Client: What is the target, and where does the binder sit?

Consultant: It is a DUF1798 family protein, possibly just one domain of it. The binder, a nanobody, sits on a largely helical surface with an adjoining loop. The structures and binding outcomes here all come from computer modelling, not measurement.

Client: The target sequence is MLQQCIESLMNDIIRIEHYFKASKDGQQFNFVMDIQPFTEKVDKHLSMLENYKVQVISLPLMNEKKYQLMIAHIKDLSVSCFFSKTSKKVFIDQFKAVKHELHYLNRMINT

The starting nanobody is QVQLVESGGGVVQPGRSLRLSCAASGSISSLSAMGWYRQAPGKQRELVASILTLSGATNYADSVKGRFTISRDNSKNTMYLQMNSLKPEDTAVYYCYAAPSYYAFFGKAEEYNYWGQGTQVTVSS

Co-folded model of the target and the binder:
């Protein structure tokens, strides 16, 4: 269901924010044990969303370009959140944009 | 159809600096990661530094941390590698790359779609 895809991604961005805060606090992450399992999970959720792409891009404030950019931002955030040198300003701007877009999708599927 | 052109290589003495450039053109909007590999004679290519195209997050090989800095100028679609405190073991052909997969950021992508032709860096006394 599209609703479940959106909810999974909303949970993923909560985890992304947590990892970003942890990395800024000095926590180190191992690629095999920490990073890869999480990015693979996010990738699976994005692949499930792809089954509903036509429905998503048909929404009034969506299009193919915005959809692809949202996907690209989520993928980038799922990696960059683990690195303390990631710019806080850039991360927060990307995070807020993705969060706004996921909230829009969530509202539209409940109407 | 991305084209990558490196420049800035040369011969320098140990302890000196070089700045490599990689100009990108073509369909660059689909790229997730860019970076630099190097290959010394008789050795396999190794990841030197990488950058995520959207966030600007960076990753470095342990052997170059603190000495090399990767950066991008988005307005020129150009990536740079500032190489300070060069050592003889940095001698190699340096290749820029660009990839649609962000696993390339870690040097673990199954496919790297685009490579430059390489620029020689030689560090000798």

How do they meet?

Consultant: Numbering runs sequentially along each chain, not by an antibody scheme. In the binder's CDR2, L52, L54, S55 and A57 cover the target from A72 to S80. In CDR3, Y102, Y103, F105, F106 and K108 together reach the target's F31, I35, T39, D43, K75, V79 and F83. This design is the first baseline, the best so far, against which a candidate is judged.

Client: What happens with Y102F and Y103A in the binder?

Consultant: The pair is predicted to be damaging. Both tyrosines hydrogen-bond to the target's D43, and Y103 also bonds to T39 and rests against F31. Neither replacement side chain can make those bonds, a plausible cause, though the candidate has no reliable pose to confirm it.

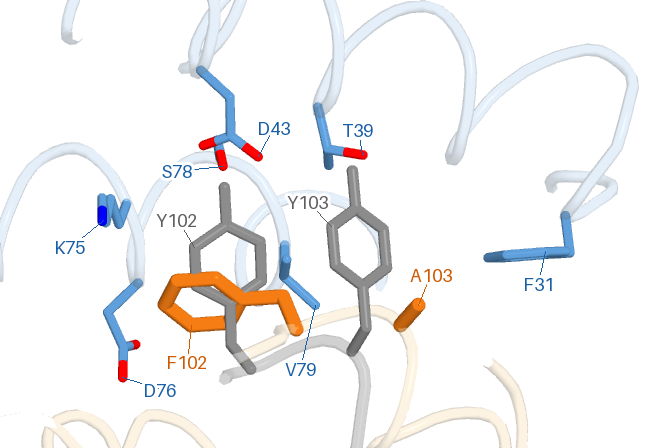
Y102F and Y103A near the target's F31, T39 and D43, with old side chains gray, new ones orange and target residues blue. Dashes in these pictures mark polar contacts in a single prediction; only those that persist from model to model count as bonds in the text.

Client: And Y102F with Y103F?

Consultant: That candidate is far less likely to bind, by the model, and its placement is uncertain. The rings remain and only the hydroxyls go, which suggests that the target's T39 and D43 need a polar partner from at least one of these positions.

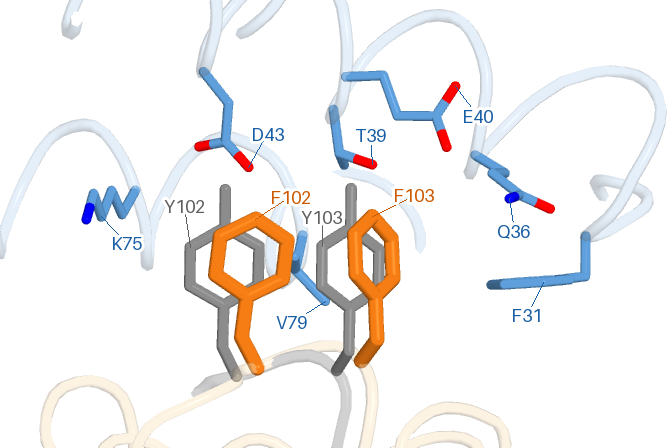
Y102F and Y103F beside the target's F31, T39, D43 and K75.

Client: What about L52Q and S55G in CDR2?

Consultant: Together they are predicted to be very damaging. L52 lies against the target's D76, V79 and S80, while S55 bonds to D76 through both backbone and side chain. Glutamine makes a greasy contact polar and glycine removes a hydroxyl, but no dependable pose emerges, and either edit could be responsible.

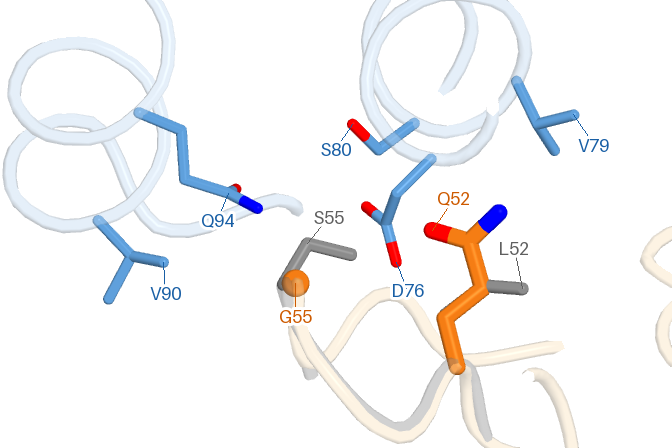
L52Q and S55G, overlaid on the earlier pose, near the target's D76, V79 and S80.

Client: How does L52Y fare alone?

Consultant: By the model, it is much less likely to bind. Leucine's space against the target's D76, V79 and S80 may be too tight for a tyrosine ring, though the model cannot place this candidate with confidence.

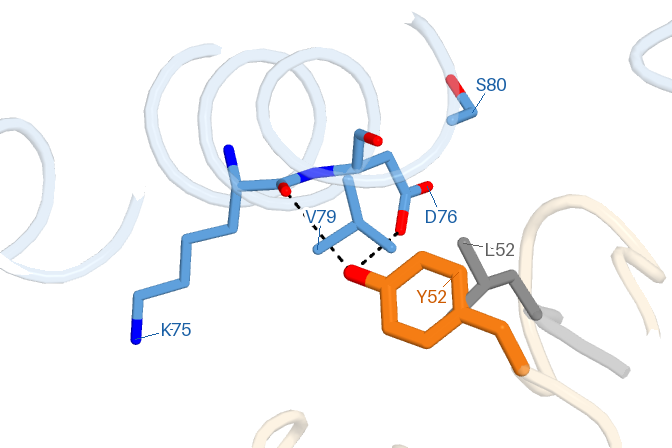
L52Y next to the target's D76, V79 and S80.

Client: What does Y103R do?

Consultant: It is predicted to be damaging. Arginine could in principle pair with the target's D43, but it gives up the tyrosine that touches F31 and bonds to T39 and D43. A charged group may suit F31 poorly; the new contacts are too uncertain to tell.

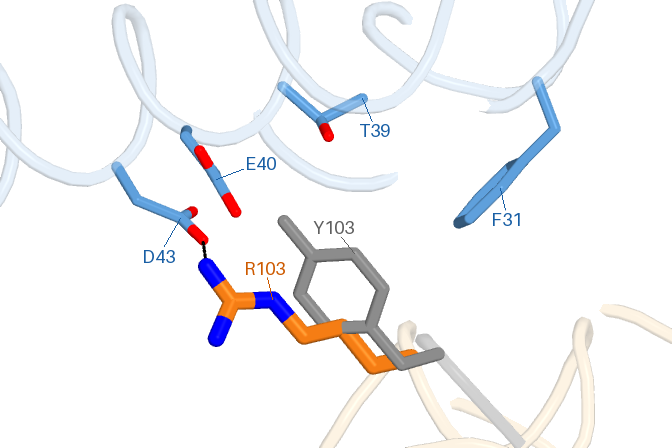
Y103R among the target's F31, T39, E40 and D43.

Client: And F106D?

Consultant: The prediction is that it is severely damaging. The binder's F106 nestles among the target's F31, I35, V79 and F83, all hydrophobic. No trustworthy pose results, but aspartate would presumably lose that packing and put a charge where little can compensate for it.

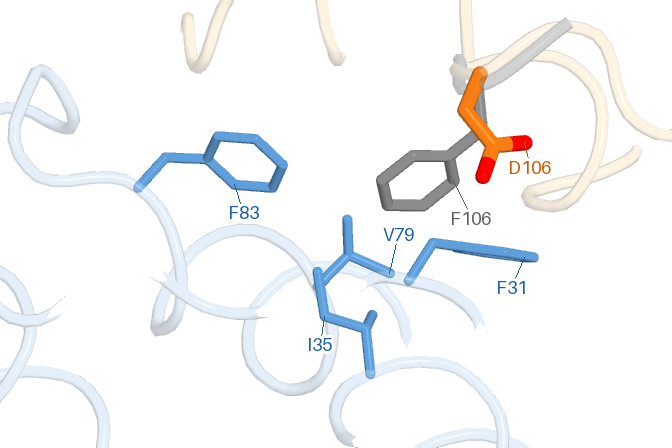
F106D, overlaid on the earlier pose, facing the target's F31, I35, V79 and F83.

Client: What about A57S?

Consultant: This candidate is less likely to bind, by the model. Serine keeps alanine's contact with the target's S80 and adds a hydrogen bond to T86, so the contacts alone do not explain the decline. Perhaps the bond does not repay the cost of taking a hydroxyl out of water.

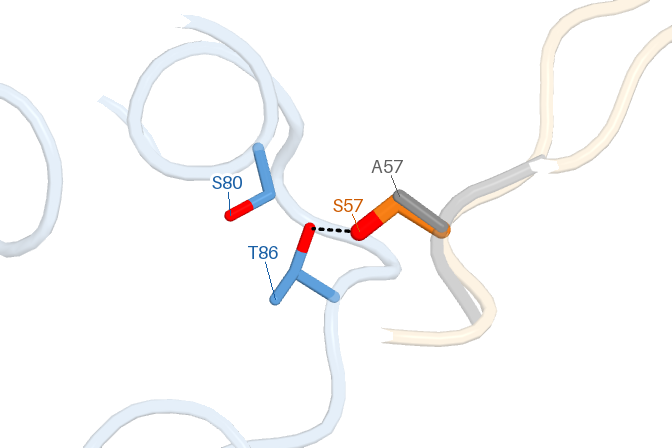
A57S alongside the target's S80 and T86.

Client: Suppose L54F and F105L go in together?

Consultant: They are predicted to be highly damaging. L54 lies on the target's A72, H73 and D76, and F105 on V79 and F83. Both positions stay hydrophobic, so shape may matter, but the pose is unresolved and the two effects cannot be separated.

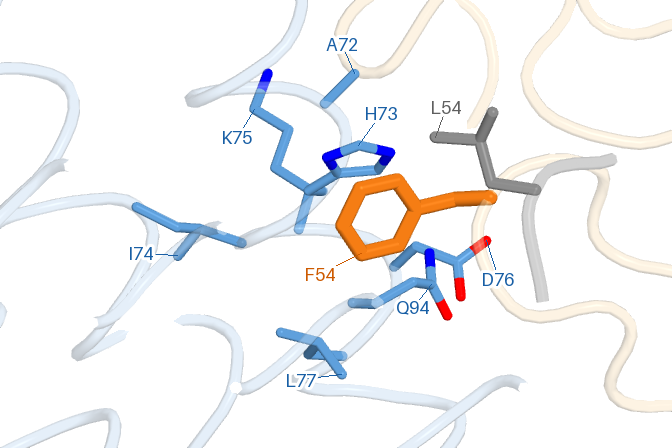
L54F, overlaid on the earlier pose, by the target's A72, H73 and D76.

Client: How does A57L do?

Consultant: It is predicted to be strongly advantageous. Alanine touches only the target's S80, whereas leucine also reaches F83 and K85 in the loop, and the binder's T58 gains a backbone hydrogen bond to K85. The longer nonpolar side chain seems to fill spare room, outweighing the loss of two contacts, binder L52 with S80 and F105 with F83. The baseline now carries L57.

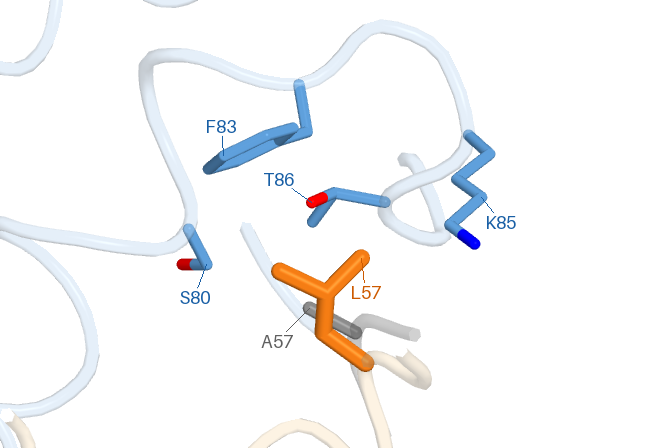
A57L with the target's S80, F83, K85 and T86.

Client: What does S55Y do to that baseline?

Consultant: It leaves the nanobody far less likely to bind, by the model. Serine's two hydrogen bonds to the target's D76 vanish, and the binder adopts a different pose, with tyrosine against F83 and K85 and bonded to T86. The ring probably cannot fit where serine does.

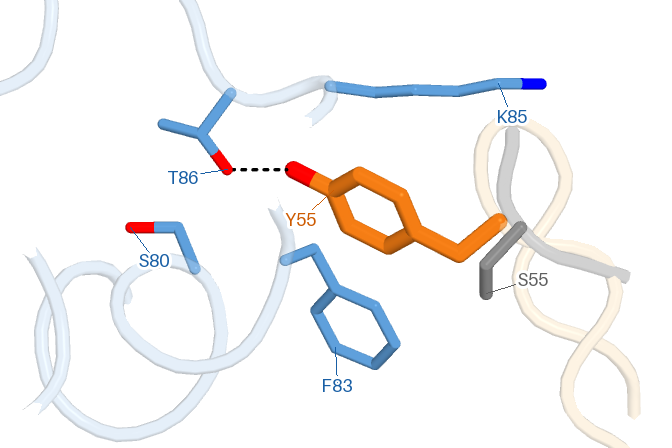
S55Y near the target's F83, K85 and T86, with the old binder overlaid on the new pose.

Client: And Y102N with Y103L?

Consultant: That pair is predicted to be advantageous. Asparagine gives up tyrosine's contacts with the target's T39 but still bonds to D43 and touches V79, and it adds bonds to S78 and the K75 backbone. Leucine loses the bond to T39, stays on F31 and reaches E40. The binder's T58 also gains another bond to K85. A polar 102 beside a nonpolar 103 appears to suit this surface, though neither edit can take the credit alone. Both join L57 in the baseline.

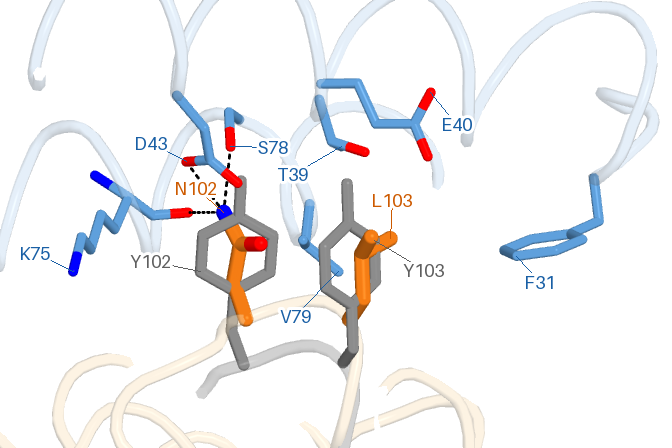
Y102N and Y103L amid the target's F31, E40, D43, K75 and S78.

Client: What about L57Y?

Consultant: By the model, binding becomes much less likely. Tyrosine still touches the target's F83 and K85 but leaves S80. Although the binder's S32 gains contact with K75, T58 loses both bonds to K85 and N102 its bond to D43. The ring may be too bulky to let the binder seat as before.

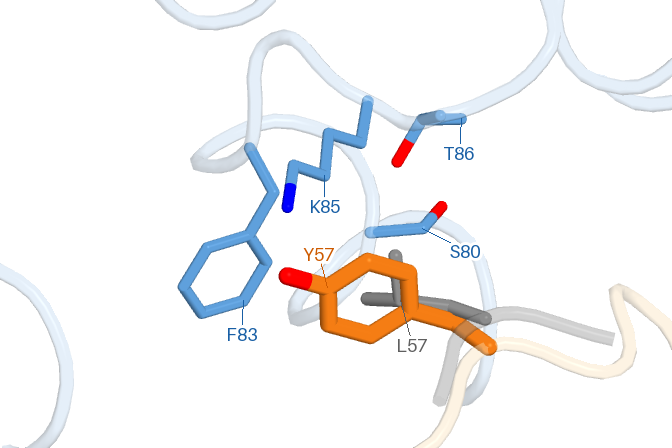
L57Y against the target's S80, F83, K85 and T86.

Client: What if L57A and N102Y restore those starting residues?

Consultant: The combination is predicted to be very damaging. Alanine touches only the target's S80, and the binder's T58 loses its bonds to K85. Tyrosine keeps a bond to D43 and regains T39, but lacks asparagine's bonds to S78 and the K75 backbone. Losing L57 probably matters, given its earlier effect alone, though the share of each edit is unknown.

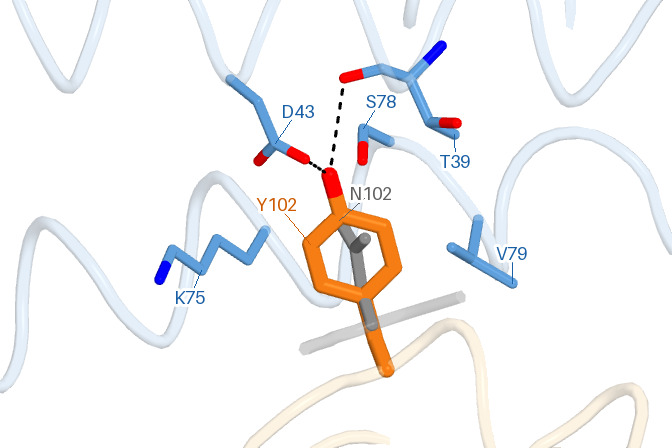
N102Y near the target's T39, D43, K75, S78 and V79.

Client: And S32T, in CDR1?

Consultant: It is predicted to be tolerated, with little change either way. Serine only grazes the target's K75, while threonine's extra methyl makes fuller contact. Meanwhile the binder's N102 trades its bond to the K75 backbone for packing against that residue. These changes may cancel, and the baseline keeps S32.

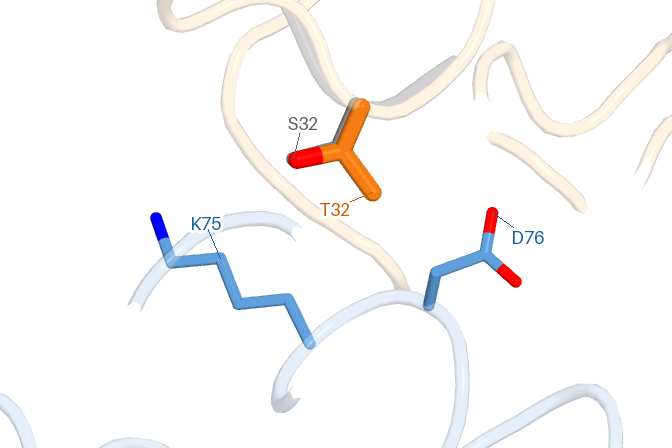
S32T beside the target's K75 and D76.

Client: How does L54D fare?

Consultant: It is far less likely to bind, by the model. Leucine covers the target's A72, H73 and D76 and bonds to D76 through its backbone; aspartate retains only A72. The pose shifts, and the binder's T58 loses a bond to K85. Lost packing and repulsion from D76 are both plausible causes.

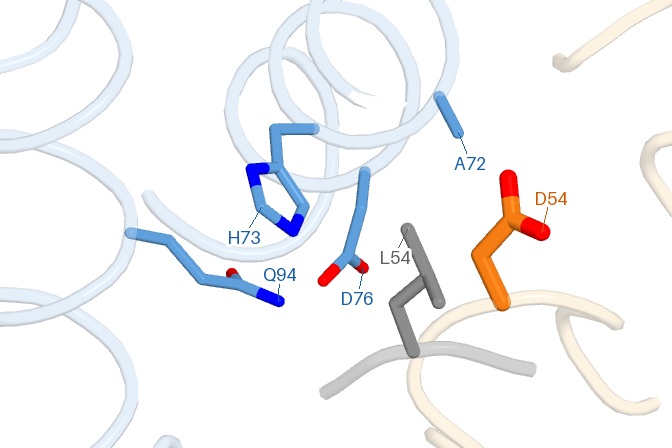
L54D by the target's A72, H73 and D76.

Client: What does N102R do?

Consultant: This edit is predicted to be advantageous. Arginine turns asparagine's hydrogen bond with the target's D43 into a salt bridge, keeps the bonds to S78 and the K75 backbone, and adds one to the T39 backbone. Its long side chain lies along T39, K75 and V79. Charge and reach together seem to outweigh the binder's L103 losing touch with E40, and R102 enters the baseline.

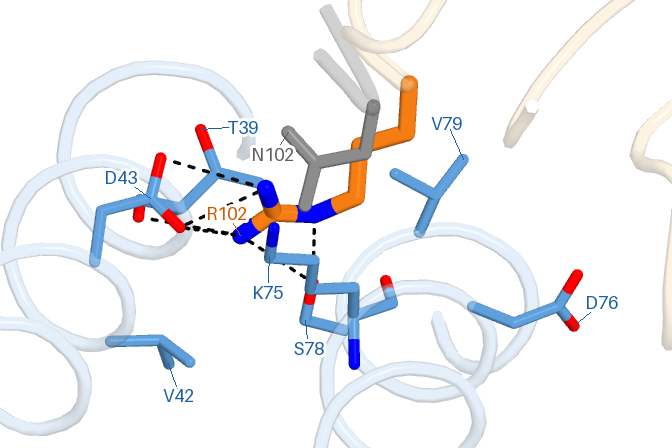
N102R among the target's T39, D43, K75, S78 and V79.

Client: Which design is best overall?

Consultant: The one carrying A57L, Y102R and Y103L. By the model, it is far more likely to bind than the starting nanobody, and its interface is confidently predicted.

Its sequence is QVQLVESGGGVVQPGRSLRLSCAASGSISSLSAMGWYRQAPGKQRELVASILTLSGLTNYADSVKGRFTISRDNSKNTMYLQMNSLKPEDTAVYYCYAAPSRLAFFGKAEEYNYWGQGTQVTVSS

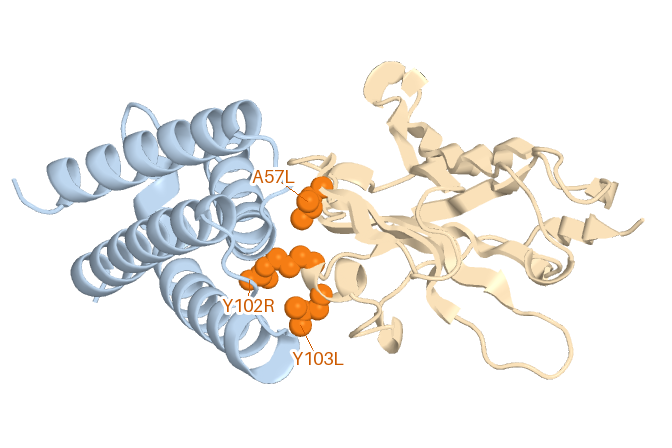
The whole final complex, with the target pale blue, the binder pale orange and side chains that differ from the start as orange spheres.

Client: So what does this target want from a binder?

Consultant: In CDR3, the predictions favor a hydrogen-bond donor at 102, with arginine the best tried, facing the target's D43, S78 and nearby backbone. Alongside it, leucine at 103 covers the target's F31, while the binder's F106 fills the hydrophobic patch of F31, I35, V79 and F83.

In CDR2, they favor leucine at 57 against the target's S80, F83 and K85, with the binder's T58 bonding to K85. Around the target's D76, they favor keeping leucines at binder positions 52 and 54 and a small, hydrogen-bonding serine at 55.

They disfavor tyrosine at 52, 55 or 57, serine at 57, aspartate at 54 or 106, arginine at 103, and leaving both 102 and 103 without a polar side chain.